Engineer: The target is aspartate racemase from Bacillota, possibly one domain of it: MKKKLGILGGMGPLASMVFYERIIHNTLANCDNEHIDIMLLSHATIPDRTSVILENRDHSEIVDVVKPDLKAFEGYGVSNIAASCNTFHNFLEDLEKLTDIPFINMIDITTEEAKKHGNVVTILGTKGTLQTGIYDKYIEKYGLEHLRVDDKIEDELMDIIYYIKSTNDVKSKRLNEICKYYLDQGSIPILACTELSTIDLEKEIDEQAIDALSVLTRECILRSGYELKYEKIVH

The starting minibinder has 85 residues: GSAELAERLERLAERLAERGFTERGLMVLRTVFRRHGENEEFRRALAEVIEVADELDKPELFRAILRAMKIVASDRELDRLFGIN

A model of the two together, with the target as the first chain:
Amino acid sequence: MKKKLGILGGMGPLASMVFYERIIHNTLANCDNEHIDIMLLSHATIPDRTSVILENRDHSEIVDVVKPDLKAFEGYGVSNIAASCNTFHNFLEDLEKLTDIPFINMIDITTEEAKKHGNVVTILGTKGTLQTGIYDKYIEKYGLEHLRVDDKIEDELMDIIYYIKSTNDVKSKRLNEICKYYLDQGSIPILACTELSTIDLEKEIDEQAIDALSVLTRECILRSGYELKYEKIVH
Amino acid sequence: GSAELAERLERLAERLAERGFTERGLMVLRTVFRRHGENEEFRRALAEVIEVADELDKPELFRAILRAMKIVASDRELDRLFGIN
Repeated sequence: MKKKLGILGGMGPLASMVFYERIIHNTLANCDNEHIDIMLLSHATIPDRTSVILENRDHSEIVDVVKPDLKAFEGYGVSNIAASCNTFHNFLEDLEKLTDIPFINMIDITTEEAKKHGNVVTILGTKGTLQTGIYDKYIEKYGLEHLRVDDKIEDELMDIIYYIKSTNDVKSKRLNEICKYYLDQGSIPILACTELSTIDLEKEIDEQAIDALSVLTRECILRSGYELKYEKIVH
Repeated sequence: GSAELAERLERLAERLAERGFTERGLMVLRTVFRRHGENEEFRRALAEVIEVADELDKPELFRAILRAMKIVASDRELDRLFGIN
């Protein structure tokens, strides 16, 4: 049964475009009207998620601003809501109380997928994602061990992300080296940032790393009642 | 002087655009300079980057610019300018 998808976007706006484009490119469709009915809300003015969490600010700063978005999704007949922003998922429990529409929890499903590949994971993301600890709850839920990045690699990941945003260059020898370093220690790297998801990884590394955005894309397509165009999600 | 460095920065920005730097990258550099351009250590670092810009490839040039900006801009300020949550 075909169902409508709600994308709560704008965190940031360009990342939401990447997510939307990836859904379109990976949906098996022979013509335009075989694509998913999608309501994409580019809510760019939602307050900074990382700051609210790390500064111990009231979560209502996020939740109250998003309430009208939930109403819009209800009015359109959305059956599932997805957001590609990692740190936003810190507010998901509060938001789930405000609507009967299920959220597709990117963190949960990505961590569950990683369990199929090993028992140790390493989160590769922004300092904000790492410092808010959004993945830790789910790593524990699935009985995984978290091999954390050290401070030097944390800084290097930020430099890579800044570089991508300044140049759109999707090549990074260093990201491949970081992934290999953790794979060699028996840890499954999780790409937990849209910018990192765009980097061309070497085939051996790409086959073993888990891309959070790809997991979310796949699940959005399948839960909406559509078929995947490819065996693996492509960029 | 300050006006002289500002002119050199704008010429650098034009060169960065020609080399494929995004509007985001250019905006970040201009904003950091507008906010912090009177800091002497930053001015010296930026002037040095400008002097060698033609000798650096794109990743090297970006790394040099980023290192200069980190003299005056905090991680949080850079995150907000680069649009990182």

Where do they meet?

Analyst: The binder's fourth and fifth helices and an early loop gather around a target helix carrying D159, Y162, Y163, K165, S166 and T167. The binder's final stretch also reaches the target's K127, E55, R49 and T50. All structures and binding effects here are computed predictions, not laboratory measurements.

Engineer: The first candidate is D75E. What does the binder's D75 do, and how does the mutation fare?

Analyst: D75, in helix 5, forms a salt bridge with target K127. Predicted affinity falls sharply, and the starting design remains the current lead. The candidate cannot be placed reliably on the target. Glutamate keeps the charge, so its extra length may be awkward in this setting, but the contacts don't explain so large a loss.

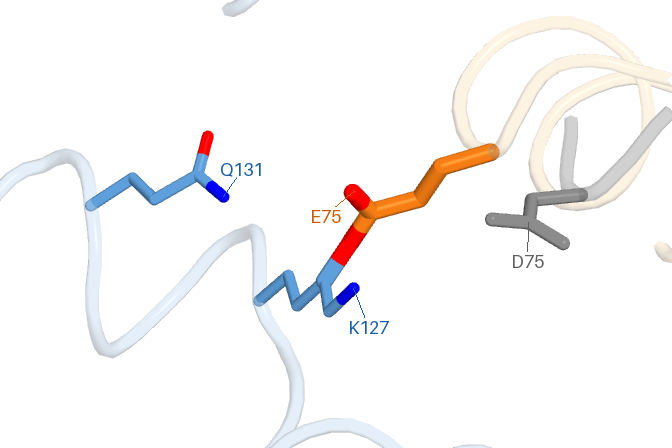
D75E near target K127 and Q131, with the old side chain gray, the new one orange and target residues blue. Here and below, any dashes link polar atoms that lie close in one sampled model; some don't hold up in repeat predictions, and the text doesn't count them.

Engineer: What about F82E, in the same helix?

Analyst: F82 rests against target Y162 and K165, and its backbone hydrogen-bonds to K165. The mutation is predicted to be severely damaging. No dependable bound arrangement emerges. A glutamate might seem a natural partner for lysine, but this spot probably needs a nonpolar surface against the tyrosine ring and the lysine's carbon chain.

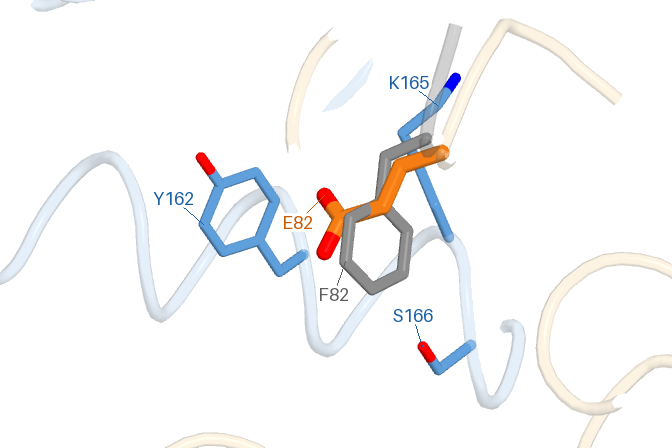
F82E laid onto the earlier design's pose, with target Y162, K165 and S166.

Engineer: And F62V?

Analyst: From helix 4, F62 touches target Y162, Y163 and S166. With valine, the candidate is predicted to bind far worse, and its position on the target becomes uncertain. Valine is hydrophobic but short and branched, so it likely cannot cover the tyrosines as a broad ring does. It also suits helices less well.

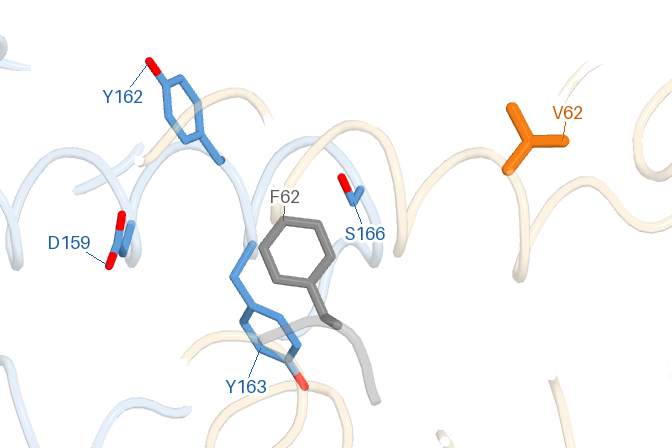
F62V superimposed on the earlier design's pose, beside target D159, Y162, Y163 and S166.

Engineer: How does F62K do in that same spot by the tyrosines?

Analyst: It is expected to hurt badly, again leaving no trustworthy complex. Lysine has length but no flat face, and partly burying its charge is probably costly.

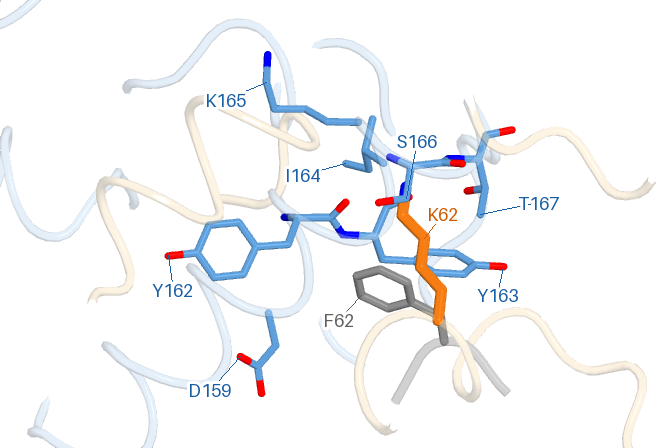
F62K laid onto the earlier design's pose, with target D159 and Y162 through T167.

Engineer: Next is D79N. Where does that sit?

Analyst: In helix 5, where D79 hydrogen-bonds to target Y162. Predicted affinity rises, and this candidate becomes the current lead. N79 keeps the hydrogen bond, so the contacts alone don't account for the gain. One plausible reading is that a neutral amide gives up its surrounding water more easily than a charged carboxylate when the surfaces meet.

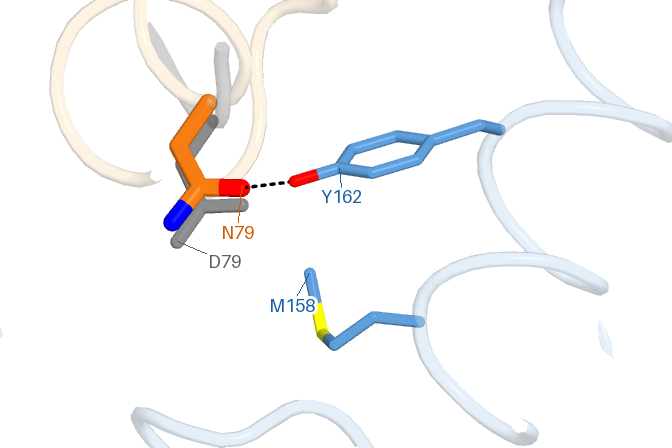
D79N with target M158 and Y162.

Engineer: With N79 carried forward, what does F82Y do?

Analyst: It adds a hydroxyl to the ring lying against target Y162 and K165. That is predicted to be very harmful, and no binding mode can be assigned with confidence. The hydroxyl may crowd the site or lack a partner. Taken with F82E, this suggests the position is a poor home for polar groups, even on an aromatic ring.

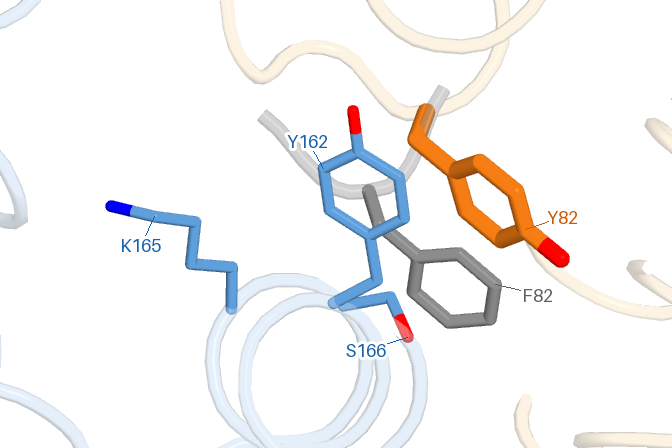
F82Y beside target Y162, K165 and S166.

Engineer: What happens with F62H?

Analyst: Histidine replaces the phenyl ring that meets target Y162, Y163 and S166. The candidate is predicted to bind much worse than the current lead, with no reliable placement. A smaller, more polar ring apparently isn't enough. Valine, lysine and histidine all point toward a need for both bulk and hydrophobicity.

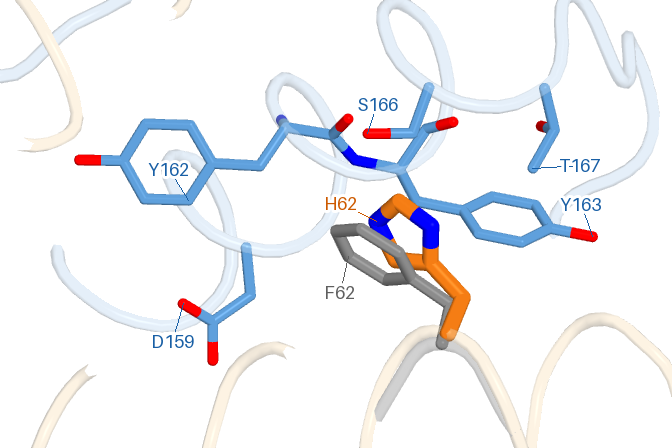
F62H overlaid on the earlier design's pose, with target D159, Y162, Y163, S166 and T167.

Engineer: Moving to the binder's early loop, how about F21Y?

Analyst: F21 lies against target S166 and T167. The mutation is expected to hurt, so phenylalanine stays. Y21 still touches the same residues, which leaves the loss without an obvious cause. Perhaps the hydroxyl loses some access to water and gains nothing in return.

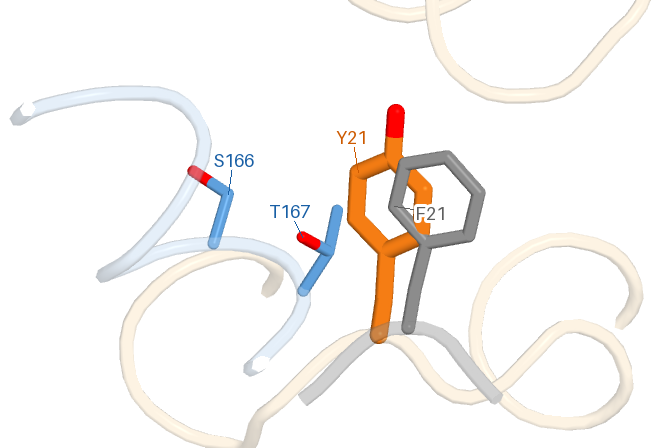
F21Y next to target S166 and T167.

Engineer: And if F21K replaces that ring over S166 and T167?

Analyst: Predicted affinity falls steeply, and the binder no longer has a convincing position on the target. Both mutations fit a preference for a nonpolar ring here: tyrosine retains most of that character, whereas lysine gives up the ring and adds a charge.

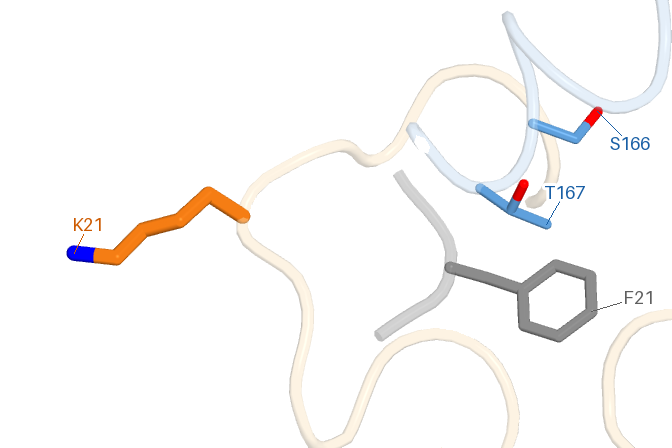
F21K laid onto the earlier design's pose, with target S166 and T167.

Engineer: Now D75E is applied to the current lead, which carries N79. What is the prediction?

Analyst: Before the mutation, D75 has its salt bridge to target K127. This time glutamate is predicted to be advantageous, making D75E/D79N the current lead. E75 keeps the salt bridge and also lies against K127, although it comes near the like charge of target D155. The closer fit with the lysine may outweigh that repulsion.

The same mutation is predicted to be highly damaging in the starting design, and the only difference is binder position 79. Positions 75 and 79 are about one helical turn apart, so removing the charge at 79 may let the longer glutamate settle into a useful orientation.

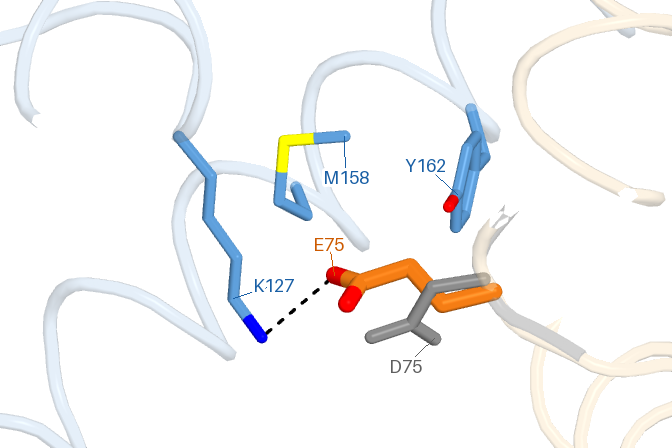
D75E with target K127, M158 and Y162.

Engineer: What about V49T, in the binder's third helix?

Analyst: V49 has no lasting contact with the target. The mutation is predicted to be tolerated, with no real gain, and is not kept. Threonine doesn't engage the target either, and its similar shape probably disturbs little.

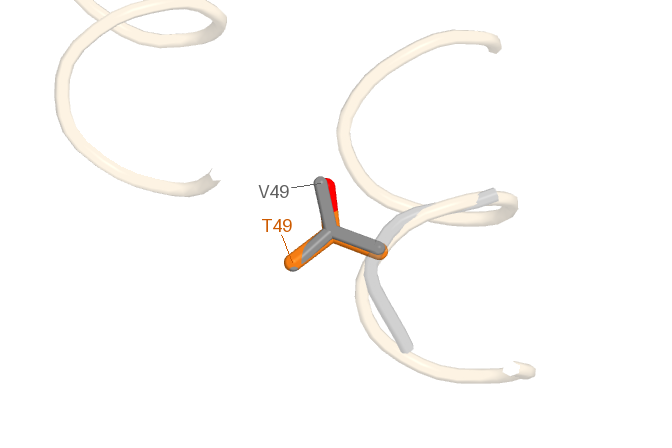
V49T, with no target residue close enough to draw.

Engineer: How does L12F compare?

Analyst: L12 is in the binder's first helix, outside the interface. Predicted affinity is about unchanged, so the current lead stands. F12 finds no consistent partner on the target, suggesting that an extra aromatic ring offers little without a surface to meet.

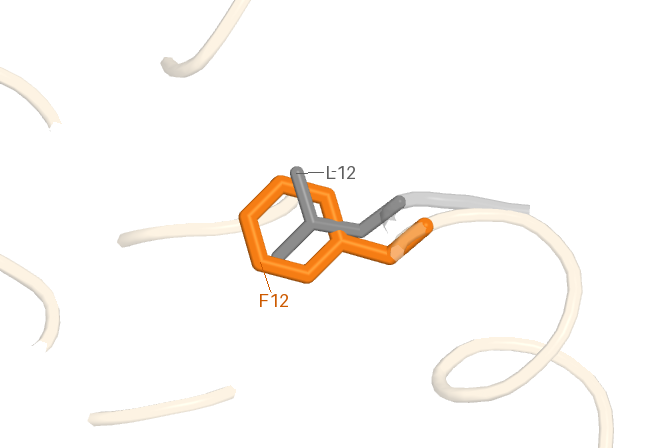
L12F, with no target residue within drawing range.

Engineer: And E23A, which removes a charge?

Analyst: E23, in helix 2, makes no persistent target contact, though the binder's neighbouring T22 does. Alanine is predicted to be harmless but no improvement, and is left behind. It also stays clear of the target, so the charge here likely contributes little.

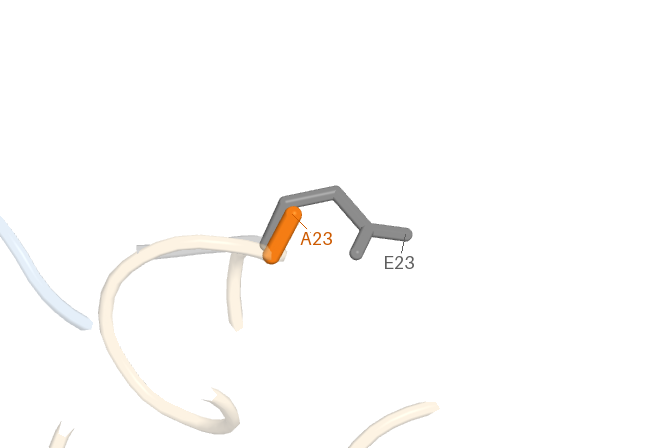
E23A, with no target residue near enough to show.

Engineer: What does E51D do?

Analyst: It shortens an acidic side chain in the binder's third helix that has no regular partner on the target. The candidate is predicted to bind about as well as the current lead, which stays. D51 gains no stable contact, so length probably matters little here.

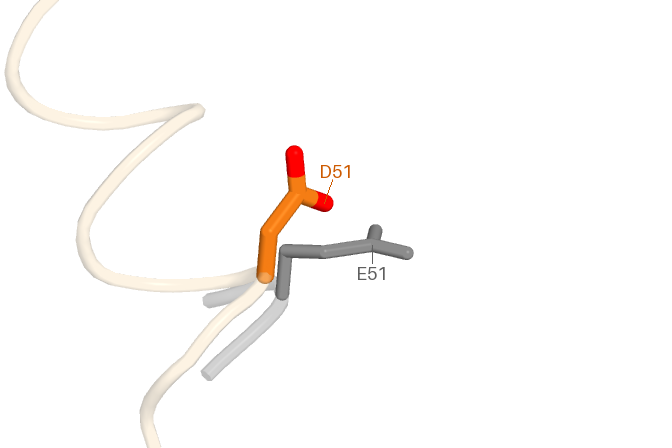
E51D, with no target residue close enough to appear.

Engineer: How about E75Q?

Analyst: E75 lies along target K127 and forms a salt bridge with it, close to target D155. Predicted affinity falls with glutamine, so E75 is retained. Q75 still touches K127, but a hydrogen bond replaces the salt bridge. The attraction to K127 seems worth more than relief from the repulsion by D155.

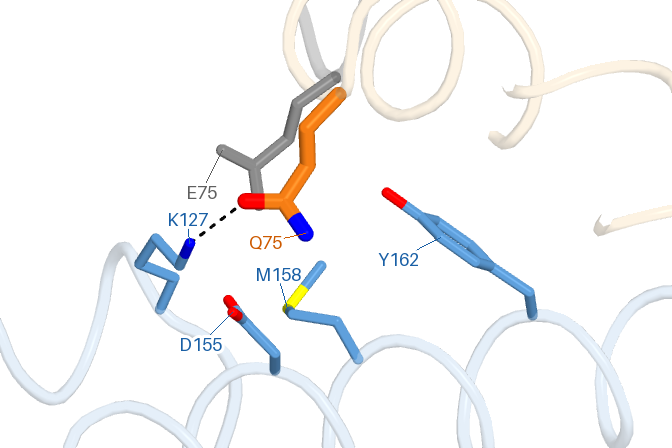
E75Q with target K127, D155, M158 and Y162.

Engineer: Which design comes out best overall?

Analyst: D75E/D79N, which is predicted to bind far better than the start and has a confidently modelled interface. Its sequence is: GSAELAERLERLAERLAERGFTERGLMVLRTVFRRHGENEEFRRALAEVIEVADELDKPELFRAILRAMKIVASERELNRLFGIN

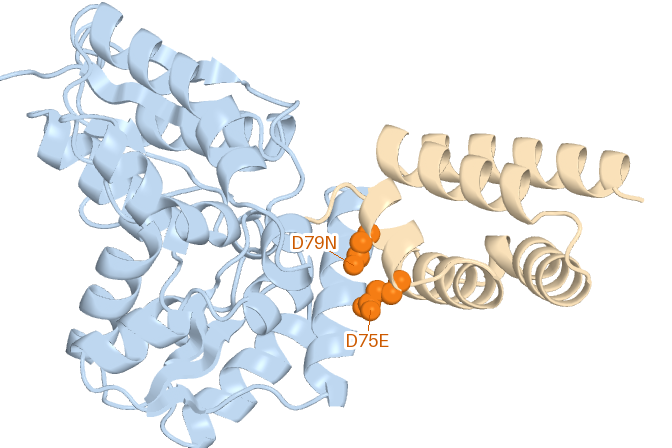
The whole final complex, with the target pale blue, the binder pale orange and the D75E/D79N side chains as orange spheres.

Engineer: So what does this target want from a binder?

Analyst: The predictions favor nonpolar cover for the target helix from Y162 to T167, supplied by phenylalanines at binder positions 21, 62 and 82. They also favor a neutral asparagine at 79 to hydrogen-bond with target Y162 and, alongside it, a glutamate at 75 to pair with target K127.

Other modelled contacts are untested by mutation. The binder's L66, L78 and I84 surround target Y162, and its T22 hydrogen-bonds to the target backbone at K165 and S166. Its K70 and R76 form salt bridges with target D159 and E55, respectively.

The predictions argue against smaller, charged or more polar replacements for those phenylalanines, even tyrosine at 21 or 82. They also disfavor neutralizing position 75, or lengthening it while 79 is still aspartate. The mutations tried outside the interface are expected to make little difference.